Point variants of a minibinder against an Acinetobacter winged helix-turn-helix protein

The target, a winged helix-turn-helix domain-containing protein from Acinetobacter, is represented by this sequence: MDHSHIAAFQRFIAVIKAVANLPVATVKEVRNSAIPNLSCRQVQIYLKNLVETGYLRAVGNGSSEYRYYLTEQSKQLFNVTGEQS

The starting design is a 77-residue minibinder: ESEAQMREQVRAQGRFFLALIKEWLRQLGSPEGVRRLDALGREFDRRLAAAKAEDMQDVLADHVDALMEVKWAAAAQ

In silico complex, binder last:
């Protein structure tokens, strides 16, 4: 049994919540808001997984600063859960 | 914080992770993995409904572990 899965799960939750609450959600802003102990490279892994699975959308010109947005799937999950301030 | 409120929070968190892993398995092309996740989701709902407040985090942790095991098994194929 490996309880480290819970920590990873909680990091996914924190990242998606940060994207929901930030006026501009870049890797640096999400890192600083959600999991400042991790590097930006590590935070990019979480963001990429959420984009690939359809919970986030990445918008950018492909050269540098992507902005991340919730998809309808993720809005429904968090808005219905009552996870609020 | 009532027991009912705690159960709803745990339910929402478990459902989020199920949906995340299910999407991974769909992209991987593992319909058997997806069926396994649906069965695990039903088991989680049943166990959570019967759980006391002090046990709900353990029910969630077991669910997360089970979902990850299905993901790893599918990825090893």
């Amino acid at each position: 049994m490996d309880h480290s899965h819970i920590a990873a799960f909680q990091r996914f939750i924190a990242v998606i919540k940060a994207v929901a609450n930030l006026p501009v959600a870049t890797v640096k802003e999400v890192r600083n808001s959600a999991i400042p102990n991790l590097s930006c490279r590590q935070v990019q892994i979480y963001l990429k997984n959420l984009v690939e699975t359809g919970y986030l959308r990445a918008v950018g010109n492909g050269s540098s600063e992507y902005r991340y947005y919730l998809t309808e799937q993720s809005k429904q999950l968090f808005n219905v859960t009552g996870e609020q301030s | 914080e009532s027991e009912a409120q705690m159960r709803e929070q745990v339910r929402a968190q478990g459902r989020f992770f199920l949906a995340l892993i299910k999407e991974w398995l769909r992209q991987l092309g593992s319909p058997e993995g997806v069926r396994r996740l649906d069965a695990l989701g039903r088991e989680f709902d049943r166990r959570l409904a019967a759980a006391k407040a002090e046990d709900m985090q353990d029910v969630l942790a077991d669910h997360v572990d089970a979902l990850m095991e299905v993901k790893w098994a599918a990825a090893a194929q």

In the starting complex, binder helix 1 lies across a largely hydrophobic surface formed by target Phe9, Phe12, Ile13, Ile16, Leu50, Tyr55 and Leu77, with a polar rim at target Asn49, Glu52 and Thr53. Binder helix 3 meets target His5, Ile6 and Phe9. All structures and effects described here come from computational prediction, and none is measured. Each mutation is made in the binder, on the best design so far, called the template.

The p.Ala12Asn variant performs about as well as the starting design in silico and is not retained. Binder Ala12, in helix 1, only grazes target Thr81, and asparagine brushes target Val80 just as lightly, so little appears to be gained or lost.

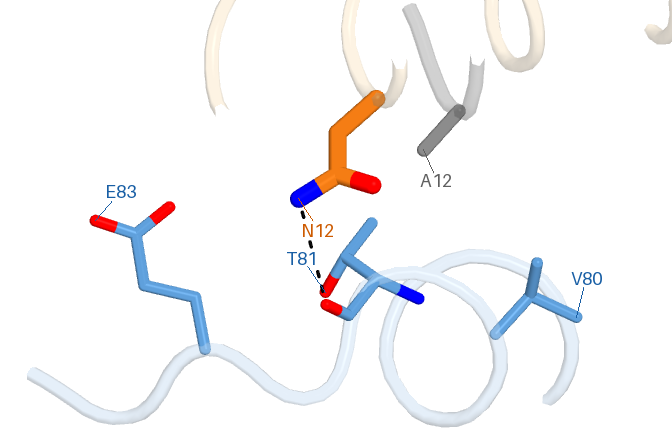
Close-up of p.Ala12Asn, with the old side chain in gray, the new one in orange, and target Val80, Thr81 and Glu83 in blue. These views use one predicted model apiece and draw its polar contacts as dashes; the text goes by what most predictions agree on, which may be fewer bonds.

With p.Leu20Gln, the design is expected to be a weaker binder, and the template stands. Binder Leu20, in helix 1, nestles against target Phe12, Leu50, Thr53 and Tyr55, whereas the variant cannot be placed reliably. A polar amide probably pays to shed its water in this mostly nonpolar setting.

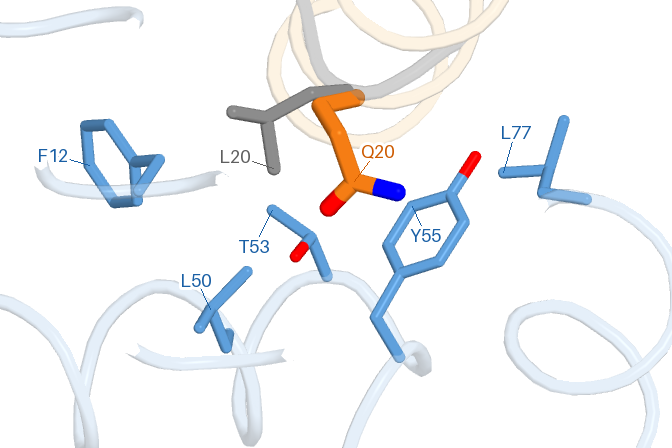
The p.Leu20Gln variant laid onto the template's pose, with target Phe12, Leu50, Thr53 and Tyr55.

The p.Phe16Met variant outperforms the template in silico and replaces it. Binder Phe16, in helix 1, contacts target Phe9, Ile13, Ile16, Tyr55 and Leu77. Methionine keeps these partners apart from Ile16, and binder Gln13 gains contact with target Ile13. A flexible hydrophobic chain may fit this surface more easily than a rigid ring.

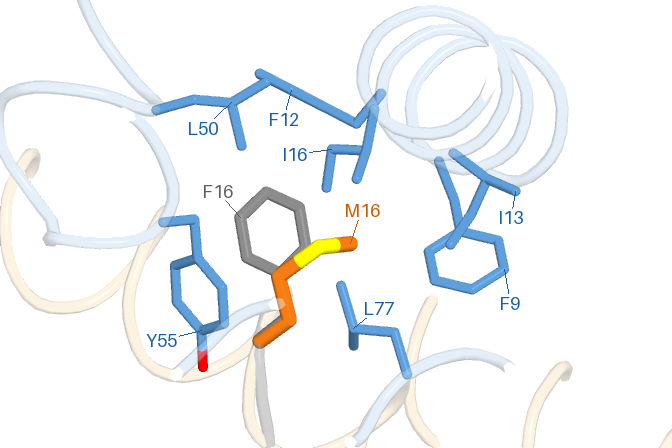
Mutation p.Phe16Met, with the old binder laid onto the new pose, among target Phe9, Ile13, Ile16, Tyr55 and Leu77.

In helix 3, p.Asp65Met underperforms by a wide margin in silico and is dropped. Binder Asp65 hydrogen-bonds to target His5, although it lies near the like charge of target Asp2. The methionine variant has no dependable pose, which suggests that the polar contact matters more than relief of the repulsion.

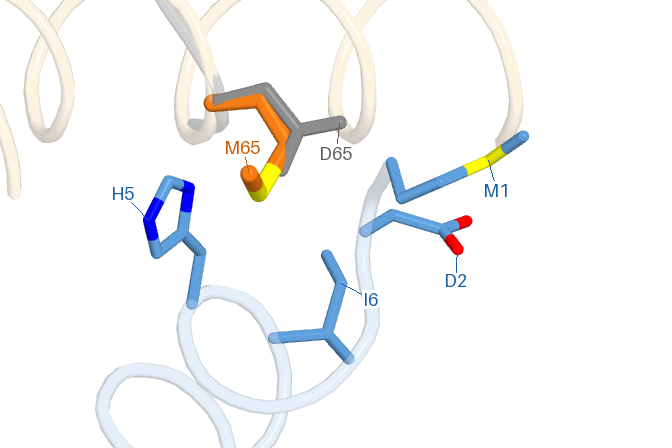
The p.Asp65Met variant laid onto the template's pose, with target Asp2, His5 and Ile6.

The p.Ala12Met variant is expected to be a much weaker binder and is set aside. In the present template, binder Ala12 rests against target Gln76 and Leu77. With methionine the binding mode becomes uncertain, perhaps because there is little room for a long side chain.

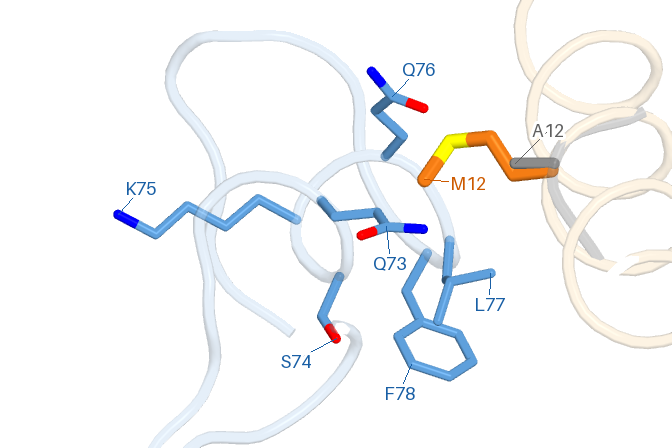
The p.Ala12Met variant laid onto the template's pose, beside target Gln73 through Phe78.

Introducing p.Glu23Tyr gives what is expected to be a stronger binder, and it becomes the template. Binder Glu23, in helix 1, touches only target Thr53, while tyrosine lies against both target Glu52 and Thr53. The ring plausibly covers more of the rim, and removing a negative charge near target Glu52 may also help.

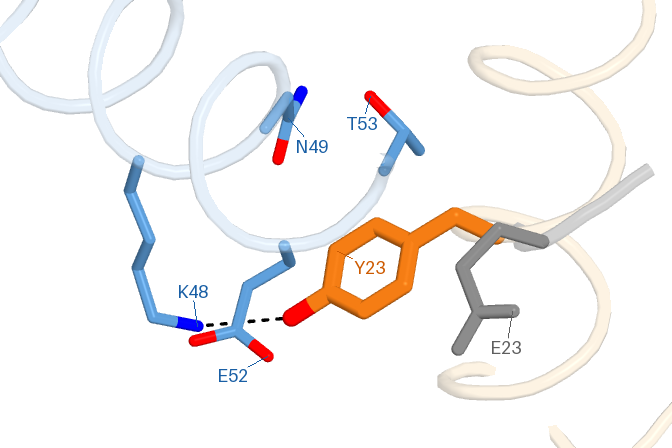
Mutation p.Glu23Tyr with target Lys48, Asn49, Glu52 and Thr53.

The p.Met16Val variant greatly underperforms in silico, so methionine stays. In this template binder Met16 reaches target Phe9, Ile13, Ile16, Tyr55 and Leu77, but no trustworthy arrangement emerges with valine. Although hydrophobic, valine is probably too short to span this patch, and its branching next to the backbone is less suited to a helix.

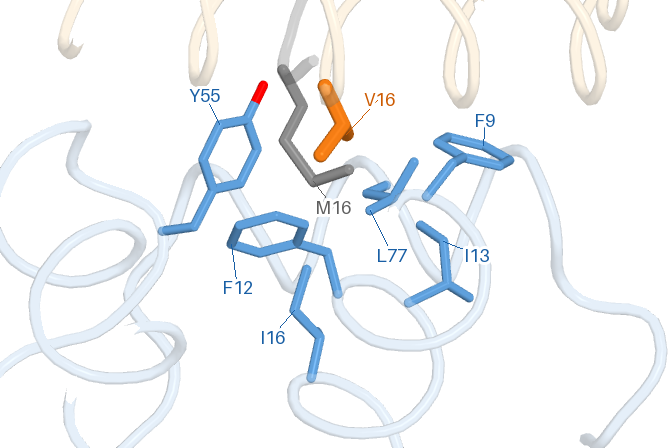
Mutation p.Met16Val with target Phe9, Phe12, Ile13, Ile16, Tyr55 and Leu77.

For p.Leu20Ser, the expectation is a far weaker binder, and leucine is kept. Binder Leu20 now sits against target Phe12, Asn49, Leu50 and Thr53, while the serine variant lacks a well-defined position. A small hydroxyl side chain would likely leave this hydrophobic space unfilled.

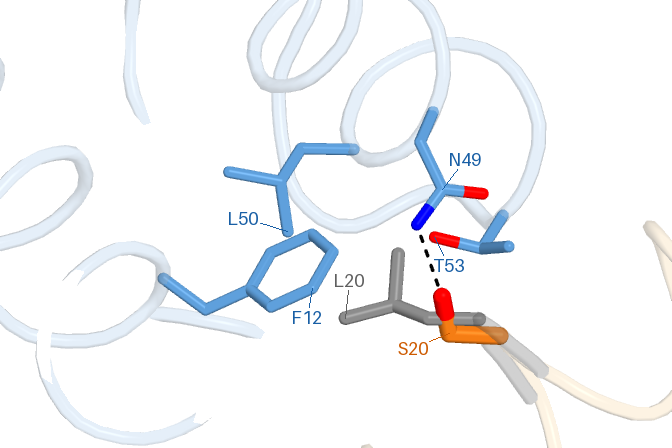
Mutation p.Leu20Ser with target Phe12, Asn49, Leu50 and Thr53.

The p.Gln5Glu variant roughly matches the template in silico and is not carried forward. Binder Gln5, early in helix 1, skims target Asn79, and glutamate finds no consistent partner. The position appears too peripheral for the added charge to matter.

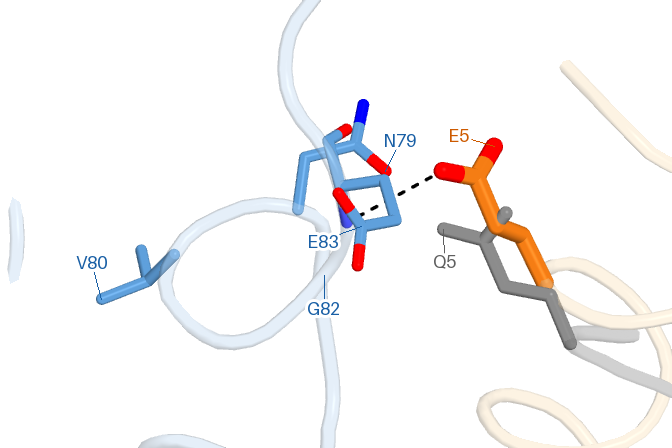
Mutation p.Gln5Glu with target Asn79, Val80, Gly82 and Glu83.

At the binder's amino terminus, p.Glu1Met outperforms the template in silico and is adopted. Neither residue at this loop position keeps a steady hold on the target. Elsewhere, binder Gln9 gains a hydrogen bond to the backbone of target Leu77, but the contacts do not show how the mutation would cause this.

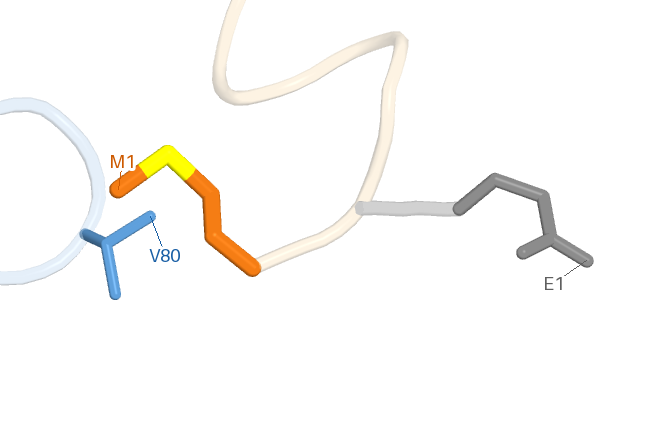
Mutation p.Glu1Met, with the old binder laid onto the new pose and target Val80 drawn.

The p.Leu20Tyr variant underperforms severely in silico and is discarded. Leucine fits against target Phe12, Asn49, Leu50 and Thr53, whereas tyrosine leaves the complex poorly determined. Its large, hydroxyl-bearing ring probably overfills the space. Taken with glutamine and serine, this points to a need for both moderate size and nonpolar character.

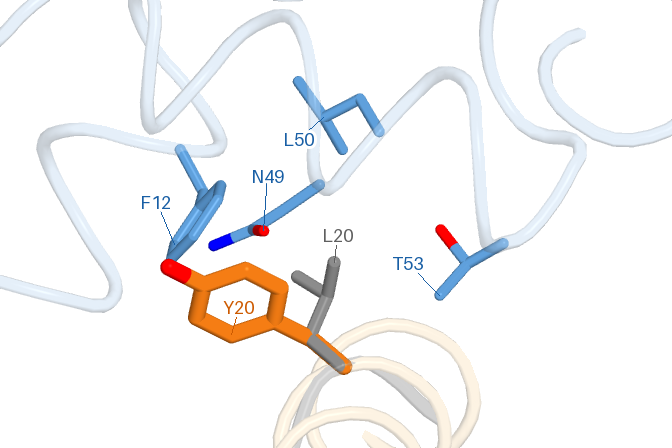
The p.Leu20Tyr variant laid onto the template's pose, with target Phe12, Asn49, Leu50 and Thr53.

With p.Met68Gln, a much weaker binder is expected, and the template is unchanged. Both side chains at this helix 3 position lie against target His5, but binder Val64 loses its contact with target Ile6. The more polar glutamine may loosen the seating of helix 3, though so modest a change in contacts does not fully explain the size of the effect.

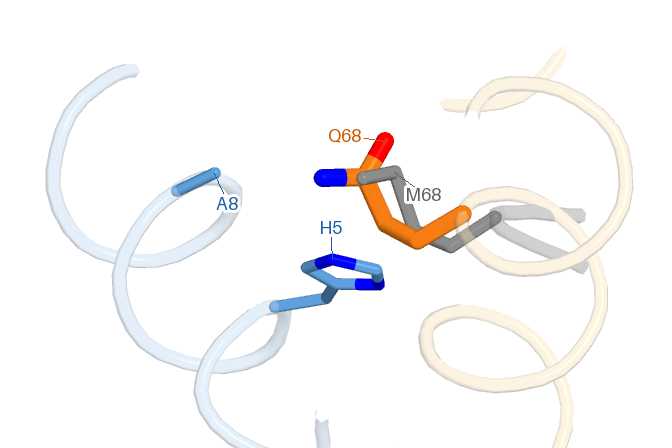
Mutation p.Met68Gln with target His5 and Ala8.

The p.Glu8Asn variant is about level with the template in silico and is not kept. Either residue at this helix 1 position makes only glancing contact with target Gln76. The hydrogen bond from binder Gln9 to the backbone of target Leu77 disappears without evident cost, suggesting that it is dispensable.

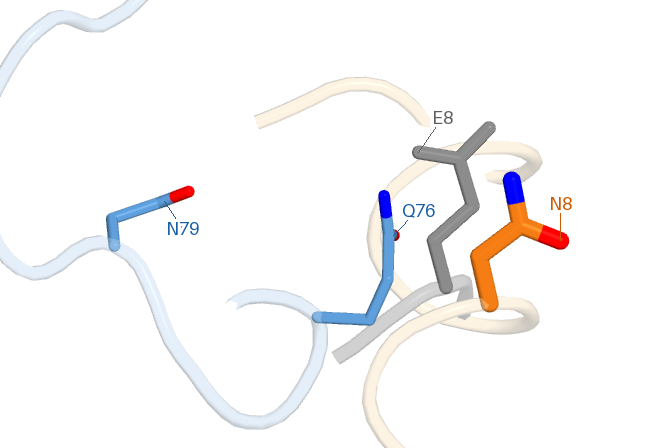
Mutation p.Glu8Asn with target Gln76 and Asn79.

In helix 3, p.Glu69Asn makes little difference in silico, so the template remains. Binder Glu69 leans on target His5, which the shorter asparagine scarcely reaches, and the bond from binder Gln9 to target Leu77 is again lost. Neither interaction seems essential.

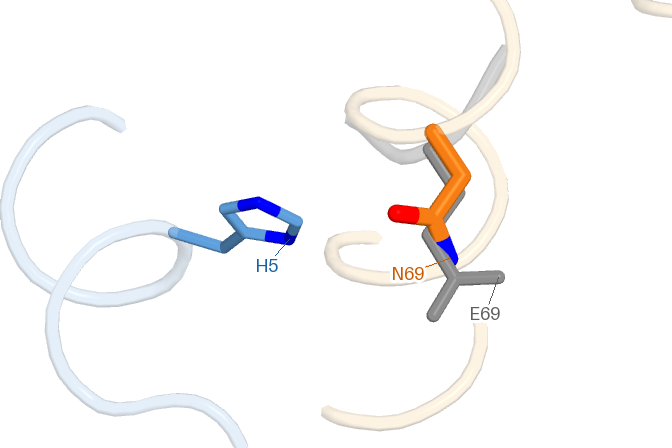
Mutation p.Glu69Asn with target His5.

The p.Met68Phe variant markedly underperforms in silico and is rejected. Binder Met68 lies against target His5, and with phenylalanine no convincing pose is found. Since glutamine also fares badly, the position seems to need a side chain that is both nonpolar and pliable.

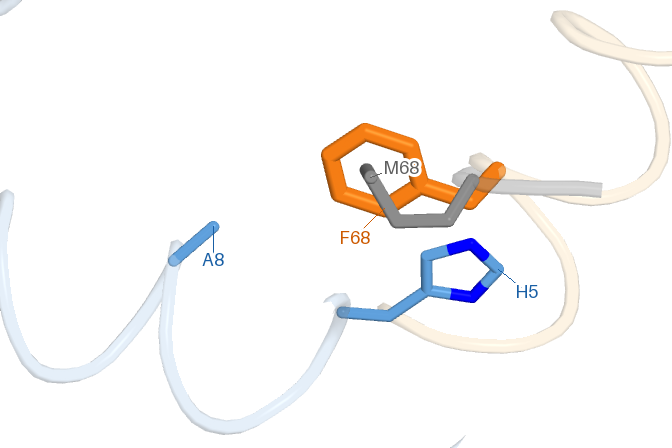
Mutation p.Met68Phe with target His5 and Ala8.

The p.Trp24Gln variant is expected to be a stronger binder and takes over as the template. Binder Trp24, in helix 1, touches target Phe12, Asn49 and Thr53 in the starting design but has no lasting contact by this stage. Glutamine hydrogen-bonds to target Asn49. Binder Phe17, Ala19 and Tyr23 gain contacts with target Ala8, Thr53 and Asn49, respectively, while binder Trp72 leaves target His5. Exchanging an idle, bulky ring for a polar partner may let helix 1 settle closer to the rim.

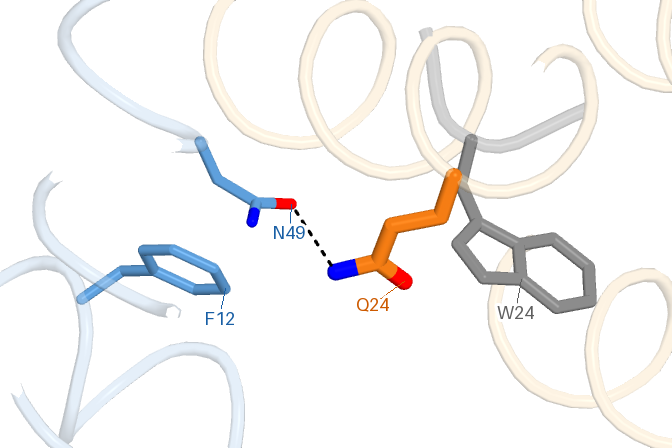
Mutation p.Trp24Gln with target Phe12 and Asn49.

With p.Leu20Ile, performance in silico is essentially unchanged, and leucine is retained. Isoleucine preserves the contacts with target Phe12 and Asn49 but not those with target Leu50 and Thr53, and binder Ala61 and Asp62 part from target His3. An aliphatic side chain of leucine's size apparently suffices, even with a different shape.

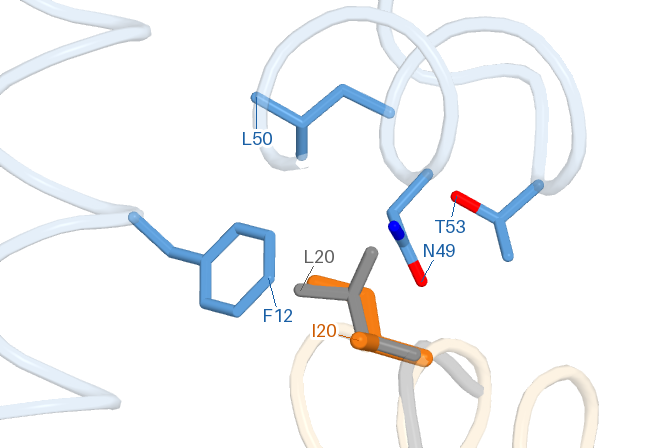
Mutation p.Leu20Ile with target Phe12, Asn49, Leu50 and Thr53.

The p.Glu69Thr variant is expected to bind about as well as the template and is not adopted. Binder Glu69 here hydrogen-bonds to target His5, which threonine hardly meets. Binder Asp65 gains a hydrogen bond to that histidine and binder Trp72 returns to it. These gains may offset the losses, which also include the contacts of binder Gln9 with target Leu77 and of binder Ala61 and Asp62 with target His3.

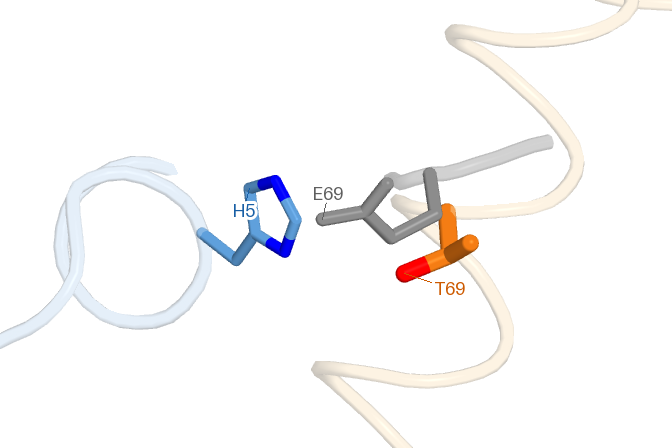
Mutation p.Glu69Thr with target His5.

The best design of the series is p.Glu1Met/p.Phe16Met/p.Glu23Tyr/p.Trp24Gln. It far outperforms the starting design in silico, and its interface is predicted with confidence. Its sequence is: MSEAQMREQVRAQGRMFLALIKYQLRQLGSPEGVRRLDALGREFDRRLAAAKAEDMQDVLADHVDALMEVKWAAAAQ

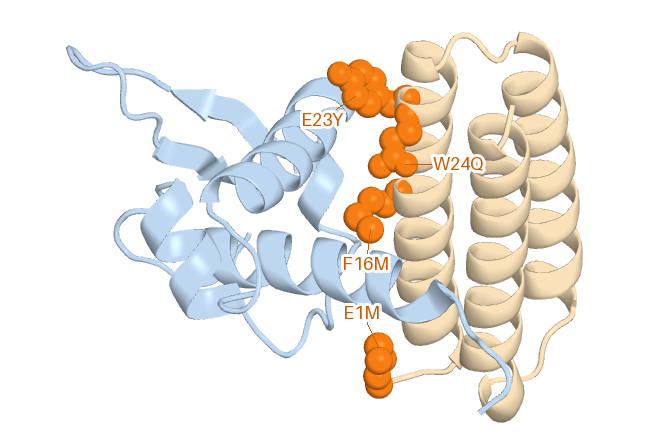
The whole final complex, with the target in pale blue, the binder in pale orange, and side chains that differ from the start as orange spheres.

The predictions favor a binder whose helix 1 covers the target's hydrophobic surface with nonpolar side chains of matched size. Binder position 16 does best with a long, flexible methionine against target Phe9, Ile13, Tyr55 and Leu77, and position 20 with leucine or isoleucine against target Phe12. Binder Gln13, Phe17 and Val64 also contact target Phe9, though no variant tests them. At the rim formed by target Asn49, Glu52 and Thr53, the preference is for tyrosine at binder position 23 and a hydrogen-bonding glutamine at 24. On helix 3, binder Asp65 and Met68 are best kept beside target His5. Methionine at binder position 1 is favored for unclear reasons, while positions 5, 8 and 69 tolerate the polar replacements tried.

The predictions argue against a long side chain such as methionine at binder position 12, a short branched one at 16, a polar or bulky aromatic one at 20, a hydrophobic methionine at 65, and an amide or rigid ring at 68.